The target was a bacterial DUF6504 domain-containing protein: MITEIDEPIKVGAVFGADCIGGKKIKPVWFAWKGRQYRIKEVTYTWTNKEGRAVIYYFSVTDSQNLYEIAYNTETMVWRLMAVEVEG

The starting binder was a 123-residue nanobody: EVQLVESGGGLVQAGGSLRLFCAASGFTFSNYPMSWLRQAPGKRREWVALIDYDGGTQYADSVKDRFTISRDNAKNTVSLQMNSLKPEDTAIYFCARHDRSISPSRADYGSYWGQGTQVTVSS

Computed backbone of the complex, before any changes:
């Protein structure tokens, strides 16, 4: 089941690191609702433009759930877009 | 109106090659990642390849090193070159504008796709 979230989050990421899809930003953890989630793997990436803003999207897993997180390169804000739980 | 029209499908012998094409209209093509998805009979639609707005590519493990996705932003087209085809590549292949996803297995989540083109690989 996919649940839409669309909320700002804090993300720890390594800039200048290789990531799948040729990205140079690799998220390694995020914090949401007082809990920190360790990212075990980035499983999928894509990038689009919304107006002038380039948005990097990452599908990530903590080995239990899948998360869609997005980075707006213009505002420097990360958002948790959706969560897929087994169900 | 987002429109995606696939072509180039057909019957081919195992080990052969085929090139698929997708014509896109109704949106600013160069701003979006594009994907190829496929659906074999009785199976879920699965992600095959993605080409990002800036040309970066990703492939499903099952097609890596055999398939090549490319785009031409001047012509609003996406192509999929398929080499060393196997019977398990038999499927309807869909071109998709990739708006949202949470995993490769859910690449159709929040995406637009066309009618598809049939690829059949005989042994």
């Amino acid at each position: 089941m996919i649940t839409e979230i669309d909320e700002p989050i804090k993300v720890g990421a390594v800039f200048g690191a290789d990531c799948i899809g040729g990205k140079k930003i690799k998220p390694v953890w995020f914090a949401w609702k007082g809990r920190q989630y360790r990212i075990k793997e980035v499983t999928y990436t894509w990038t689009n433009k919304e107006g002038r803003a380039v948005i990097y999207y990452f599908s990530v897993t903590d080995s239990q759930n899948l998360y869609e997180i997005a980075y707006n390169t213009e505002t420097m804000v990360w958002r948790l877009m959706a969560v897929e739980v087994e169900g | 109106e987002v429109q995606l029209v696939e072509s180039g499908g057909g019957l081919v012998q195992a080990g052969g090659s085929l090139r698929l094409f997708c014509a896109a209209s109704g949106f600013t093509f160069s701003n979006y990642p594009m994907s190829w998805l496929r659906q074999a009979p009785g199976k879920r639609r699965e992600w095959v390849a993605l080409i990002d707005y800036d040309g970066g590519t990703q492939y499903a493990d099952s097609v890596k090193d055999r398939f090549t996705i490319s785009r031409d932003n001047a012509k609003n087209t996406v192509s999929l070159q398929m080499n060393s085809l196997k019977p398990e590549d038999t499927a309807i292949y869909f071109c998709a504008r990739h708006d949202r996803s949470i995993s490769p297995s859910r690449a159709d989540y929040g995406s637009y796709w066309g009618q598809g083109t049939q690829v059949t690989v005989s042994s």

The site lay mainly on target strands, spanning T43 to K49, Y57, S59, L66 to E68 and M81 to E84, with loops contributing I2, E4, I20, G21 and K23. Numbering runs sequentially along each chain, without an antibody scheme. All structures and outcomes here were computed, not measured. Each step was compared with the reference, the best design up to that point.

## Step 1: Position 106

The predicted consequence of R to L at position 106 was weaker binding. This CDR3 arginine had lain against target I2 and formed a salt bridge with E84, which leucine cannot do. The variant had no reliable pose, so the lost charge was only a likely cause.

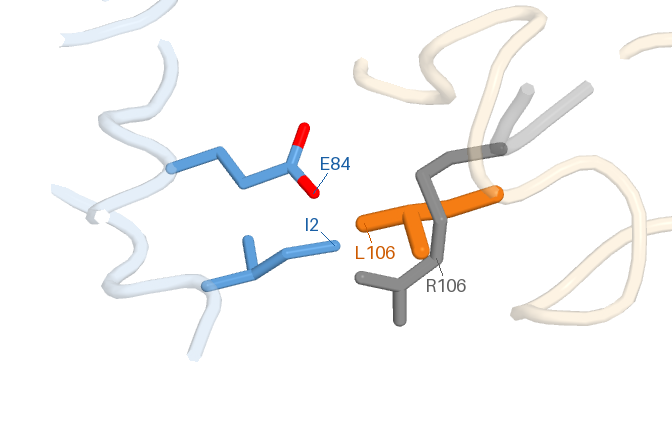
R to L at position 106 near target I2 and E84, with the old side chain gray, the new orange and target residues blue. The close-ups each come from a single predicted structure, whose polar contacts are dashed; the text follows the consensus of the predictions, so the two can differ.

## Step 2: Position 58

For Q to E at position 58, the computed verdict was strongly unfavorable. The CDR2 glutamine had touched target G21 and hydrogen-bonded to T45, backbone included. Glutamate adds charge and removes a hydrogen-bond donor, either of which might explain why the variant could not be placed confidently.

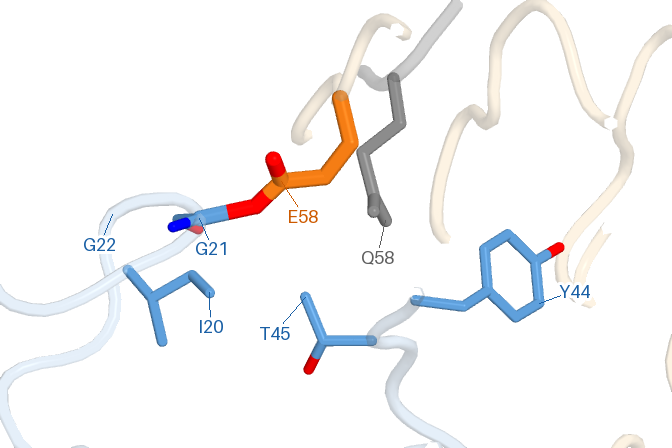
Q to E at position 58 near target G21, Y44 and T45.

## Step 3: Positions 31, 50 and 52

Consider N to Y at position 31, L to M at 50 and D to N at 52: predicted affinity fell sharply. Binder N31 had met target K49, and binder L50 target Y44. Neutralizing D52 in CDR2 presumably cost its salt bridge to target K23, but the pose was uncertain and no mutation was isolated.

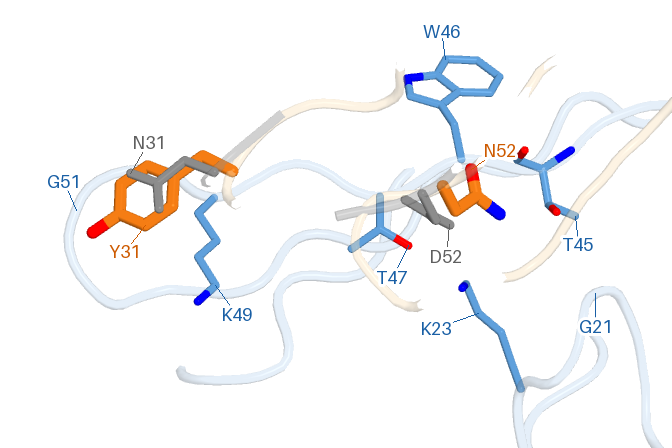
D to N at position 52 and N to Y at 31 near target K23, T47 and K49.

## Step 4: Position 53

Y to F at position 53 registered as about level in predicted affinity, and the reference stayed. Either ring rested on target T47, K49 and V54, suggesting that the hydroxyl contributed little.

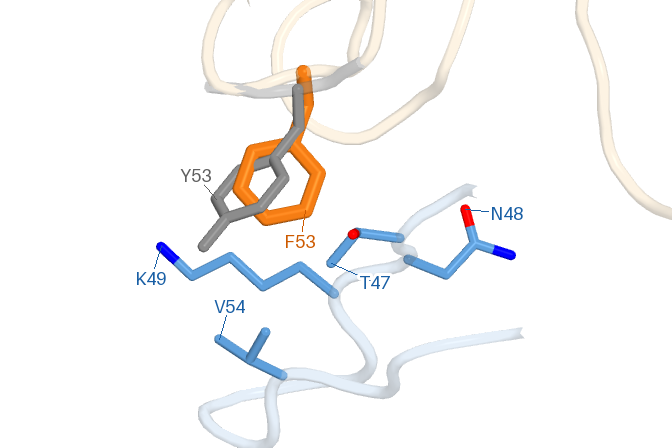
Y to F at position 53 near target T47, K49 and V54.

## Step 5: Position 33

P to A at position 33 left the modelled hold much tighter and was carried forward. In CDR1, proline had packed against target W46, T47 and N48. Alanine kept the W46 contact and made a backbone hydrogen bond to N48, plausibly using the NH that proline lacks. Binder Y32 also gained contact with target N48, and the backbone of binder H98 bonded to target W46 and N48.

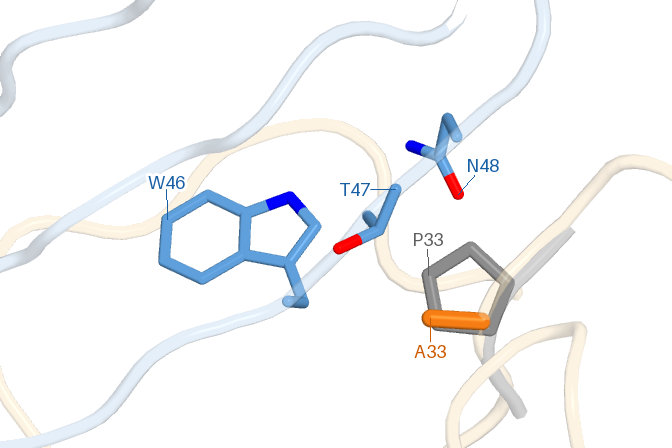
P to A at position 33 near target W46, T47 and N48.

## Step 6: Position 32

The consequence of Y to G at position 32 was greatly weakened predicted binding. Tyrosine had leaned on target N48, which glycine only grazed, and binder A33 lost its contacts with target W46 and N48. Glycine may have made CDR1 too flexible.

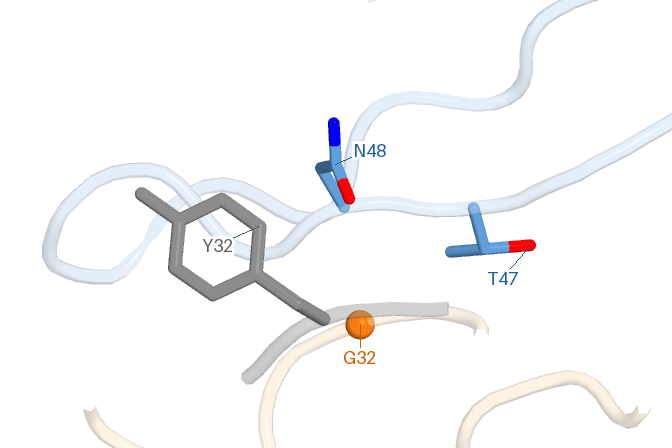
Y to G at position 32 near target T47 and N48.

## Step 7: Position 53

For Y to I at position 53, the predicted verdict was favorable, and this variant became the reference. Both side chains packed against target T47 and K49, so the contacts did not explain the gain.

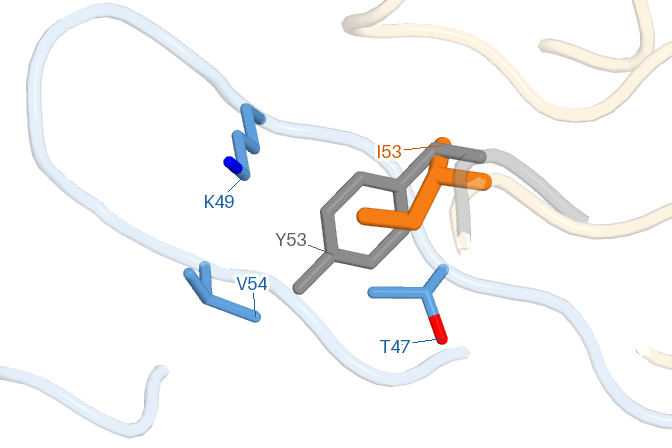
Y to I at position 53 near target T47, K49 and V54.

## Step 8: Position 31

Consider N to D at position 31: computed affinity was essentially unchanged, and asparagine stayed. Both residues touched target K49 and bonded to it backbone to backbone. The added charge formed no salt bridge with that lysine.

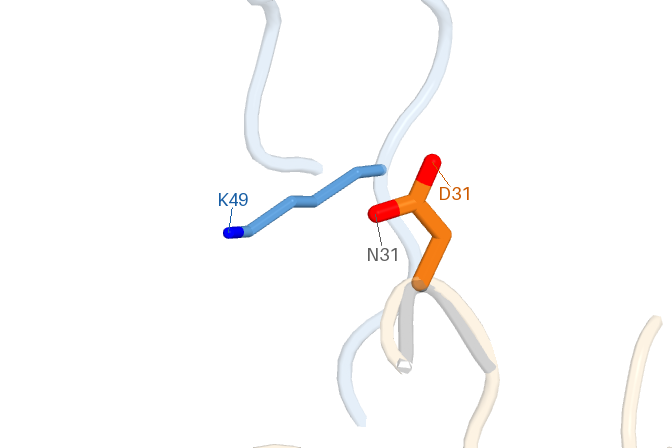
N to D at position 31 beside target K49.

## Step 9: Positions 32, 58 and 98

Y to S at position 32, Q to L at 58 and H to Q at 98 together registered a rise in predicted affinity, and all were kept. Serine scarcely reached target N48, where tyrosine had packed. Leucine gave up a hydrogen bond to target T45 but added nonpolar contact with I20. Glutamine, in CDR3, retained histidine's contacts and added a hydrogen bond to target Y44. No single mutation could be credited.

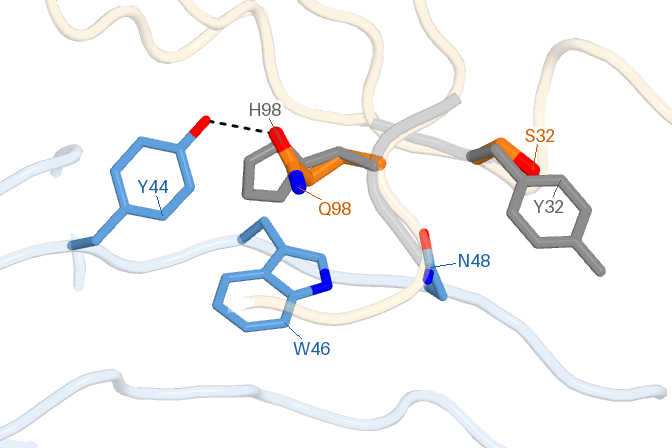
H to Q at position 98 and Y to S at 32 near target Y44, W46 and N48.

## Step 10: Positions 33, 98 and 109

A to H at position 33, Q to I at 98 and Y to I at 109 left the predicted hold far looser. No dependable pose emerged. Histidine may have crowded target W46, while the isoleucines could not replace side-chain hydrogen bonds to target Y44 and E4.

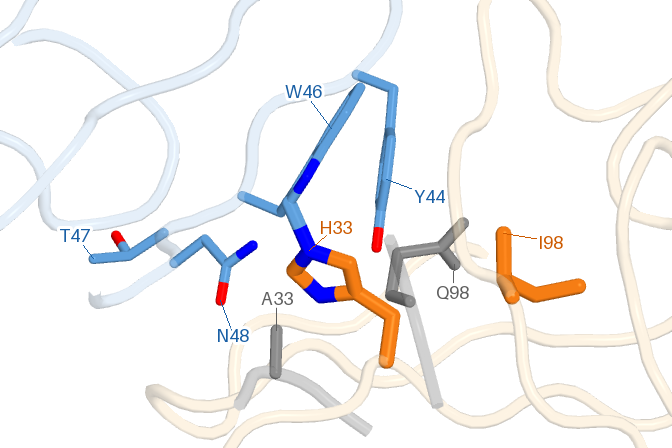
A to H at position 33 and Q to I at 98 near target Y44, W46 and N48.

## Step 11: Positions 101, 103 and 104

The joint consequence of S to F at position 101, S to P at 103 and P to L at 104 was weaker predicted binding. CDR3 rearranged: phenylalanine reached target I2, L66 and A82, the new proline met I2, and position 104 left target T43 and Y44 for E84. Binder W47 also lost its hydrogen bond to target Y44, and such losses perhaps outweighed the new packing.

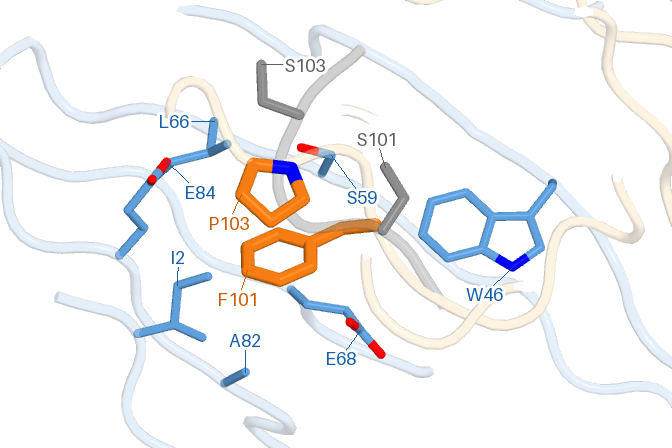
S to F at position 101 and S to P at 103 near target I2, W46 and L66.

## Step 12: Positions 53, 100 and 101

For I to F at position 53, R to H at 100 and S to G at 101, the computed verdict was unfavorable. Phenylalanine added contact with target N48 and V54. However, histidine replaced arginine's salt bridges to target E4 and E68 with a hydrogen bond to E68, and glycine lost serine's packing against target Y44 and W46. Any of the mutations could have contributed.

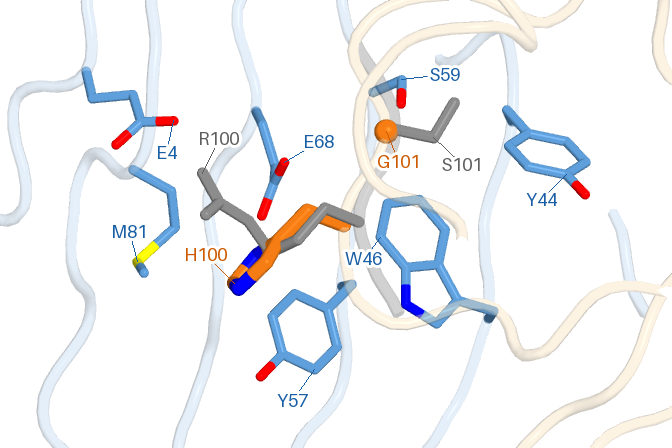
R to H at position 100 and S to G at 101 near target E4, W46 and E68.

## Step 13: Position 52

Consider D to K at position 52: predicted affinity dropped steeply. Aspartate had paired with target K23 and hydrogen-bonded to T47. Lysine would probably repel K23, although no trustworthy pose was available to show it.

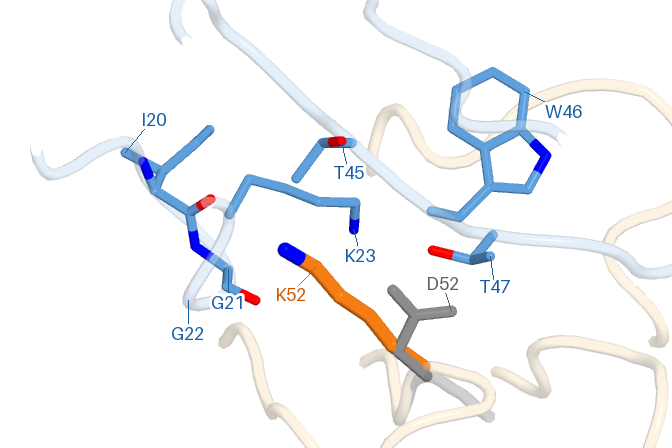
D to K at position 52, overlaid on the reference pose, near target K23 and T47.

## Step 14: Position 33

A to V at position 33 registered a large fall in predicted affinity. Alanine had fitted against target W46 while bonding to N48. The variant's placement was uncertain, but branched valine may have been too bulky for that close approach.

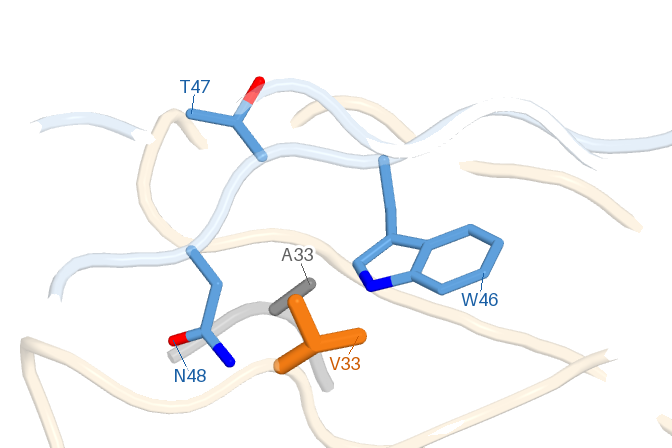
A to V at position 33 near target W46, T47 and N48.

## Step 15: Positions 35, 58 and 99

S to D at position 35, L to M at 58 and D to L at 99 left the modelled hold much looser. The new aspartate hydrogen-bonded to target Y44, which serine had only brushed. Methionine added contact with target T45, and the backbone at 99 gained a bond to target N48. Yet binder Q98 lost its packing against target Y44 and its backbone bond to W46, possibly the costlier changes.

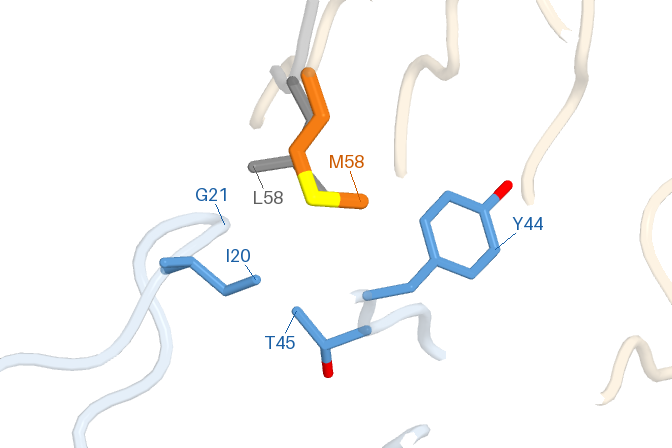
L to M at position 58 near target I20, G21, Y44 and T45.

## Step 16: Positions 52, 99 and 109

The predicted consequence of D to L at position 52, D to Q at 99 and Y to I at 109 was far weaker binding. Nonpolar side chains at 52 and 109 could not sustain the polar links to target K23, T47 and E4. Binder D99 had bonded to target W46 through its backbone. Without a credible pose, the cause remained uncertain.

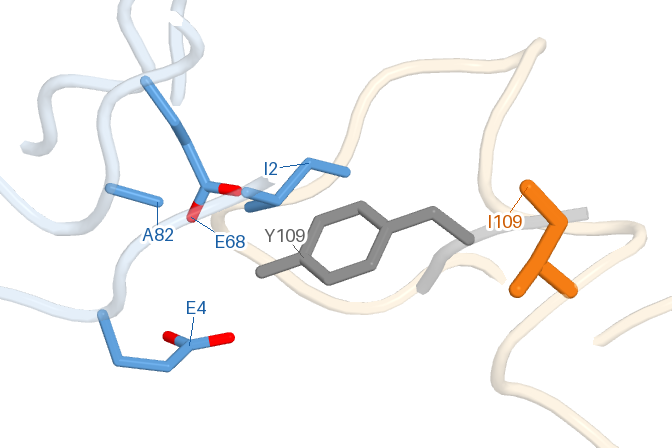
Y to I at position 109, overlaid on the reference pose, near target I2 and E4.

## What the predictions favored

The best design came from step 9 and was predicted to bind far better than the start, carrying S32, A33, I53, L58 and Q98: EVQLVESGGGLVQAGGSLRLFCAASGFTFSNSAMSWLRQAPGKRREWVALIDIDGGTLYADSVKDRFTISRDNAKNTVSLQMNSLKPEDTAIYFCARQDRSISPSRADYGSYWGQGTQVTVSS

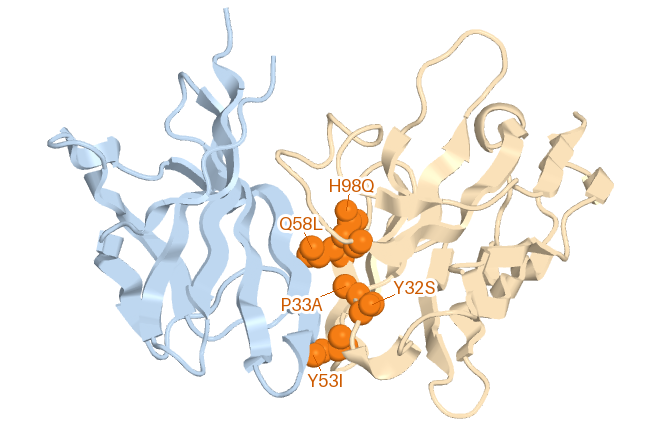
The final complex, with the target pale blue, the binder pale orange and side chains that differ from the start as orange spheres.

The predictions favored a close approach to the target strand from Y44 to K49, with backbone hydrogen bonds from binder positions 31, 33, 98 and 99. Alanine at 33 was the clearest preference, and isoleucine outranked tyrosine at 53. Serine at 32, leucine at 58 and glutamine at 98 were supported only as a group. Binder W47, L50, S101 and P104 surrounded target Y44, while binder I102, never varied, covered a nonpolar patch including target I2, L66 and V83.

The models also favored complementary charges: aspartate at 52 facing target K23, arginine at 106 facing target E84 and, less certainly, arginine at 100 facing target E4 and E68. The binder residues to avoid, on these predictions, were proline or added bulk at 33, glycine at 32, lysine at 52, glutamate at 58 and leucine at 106.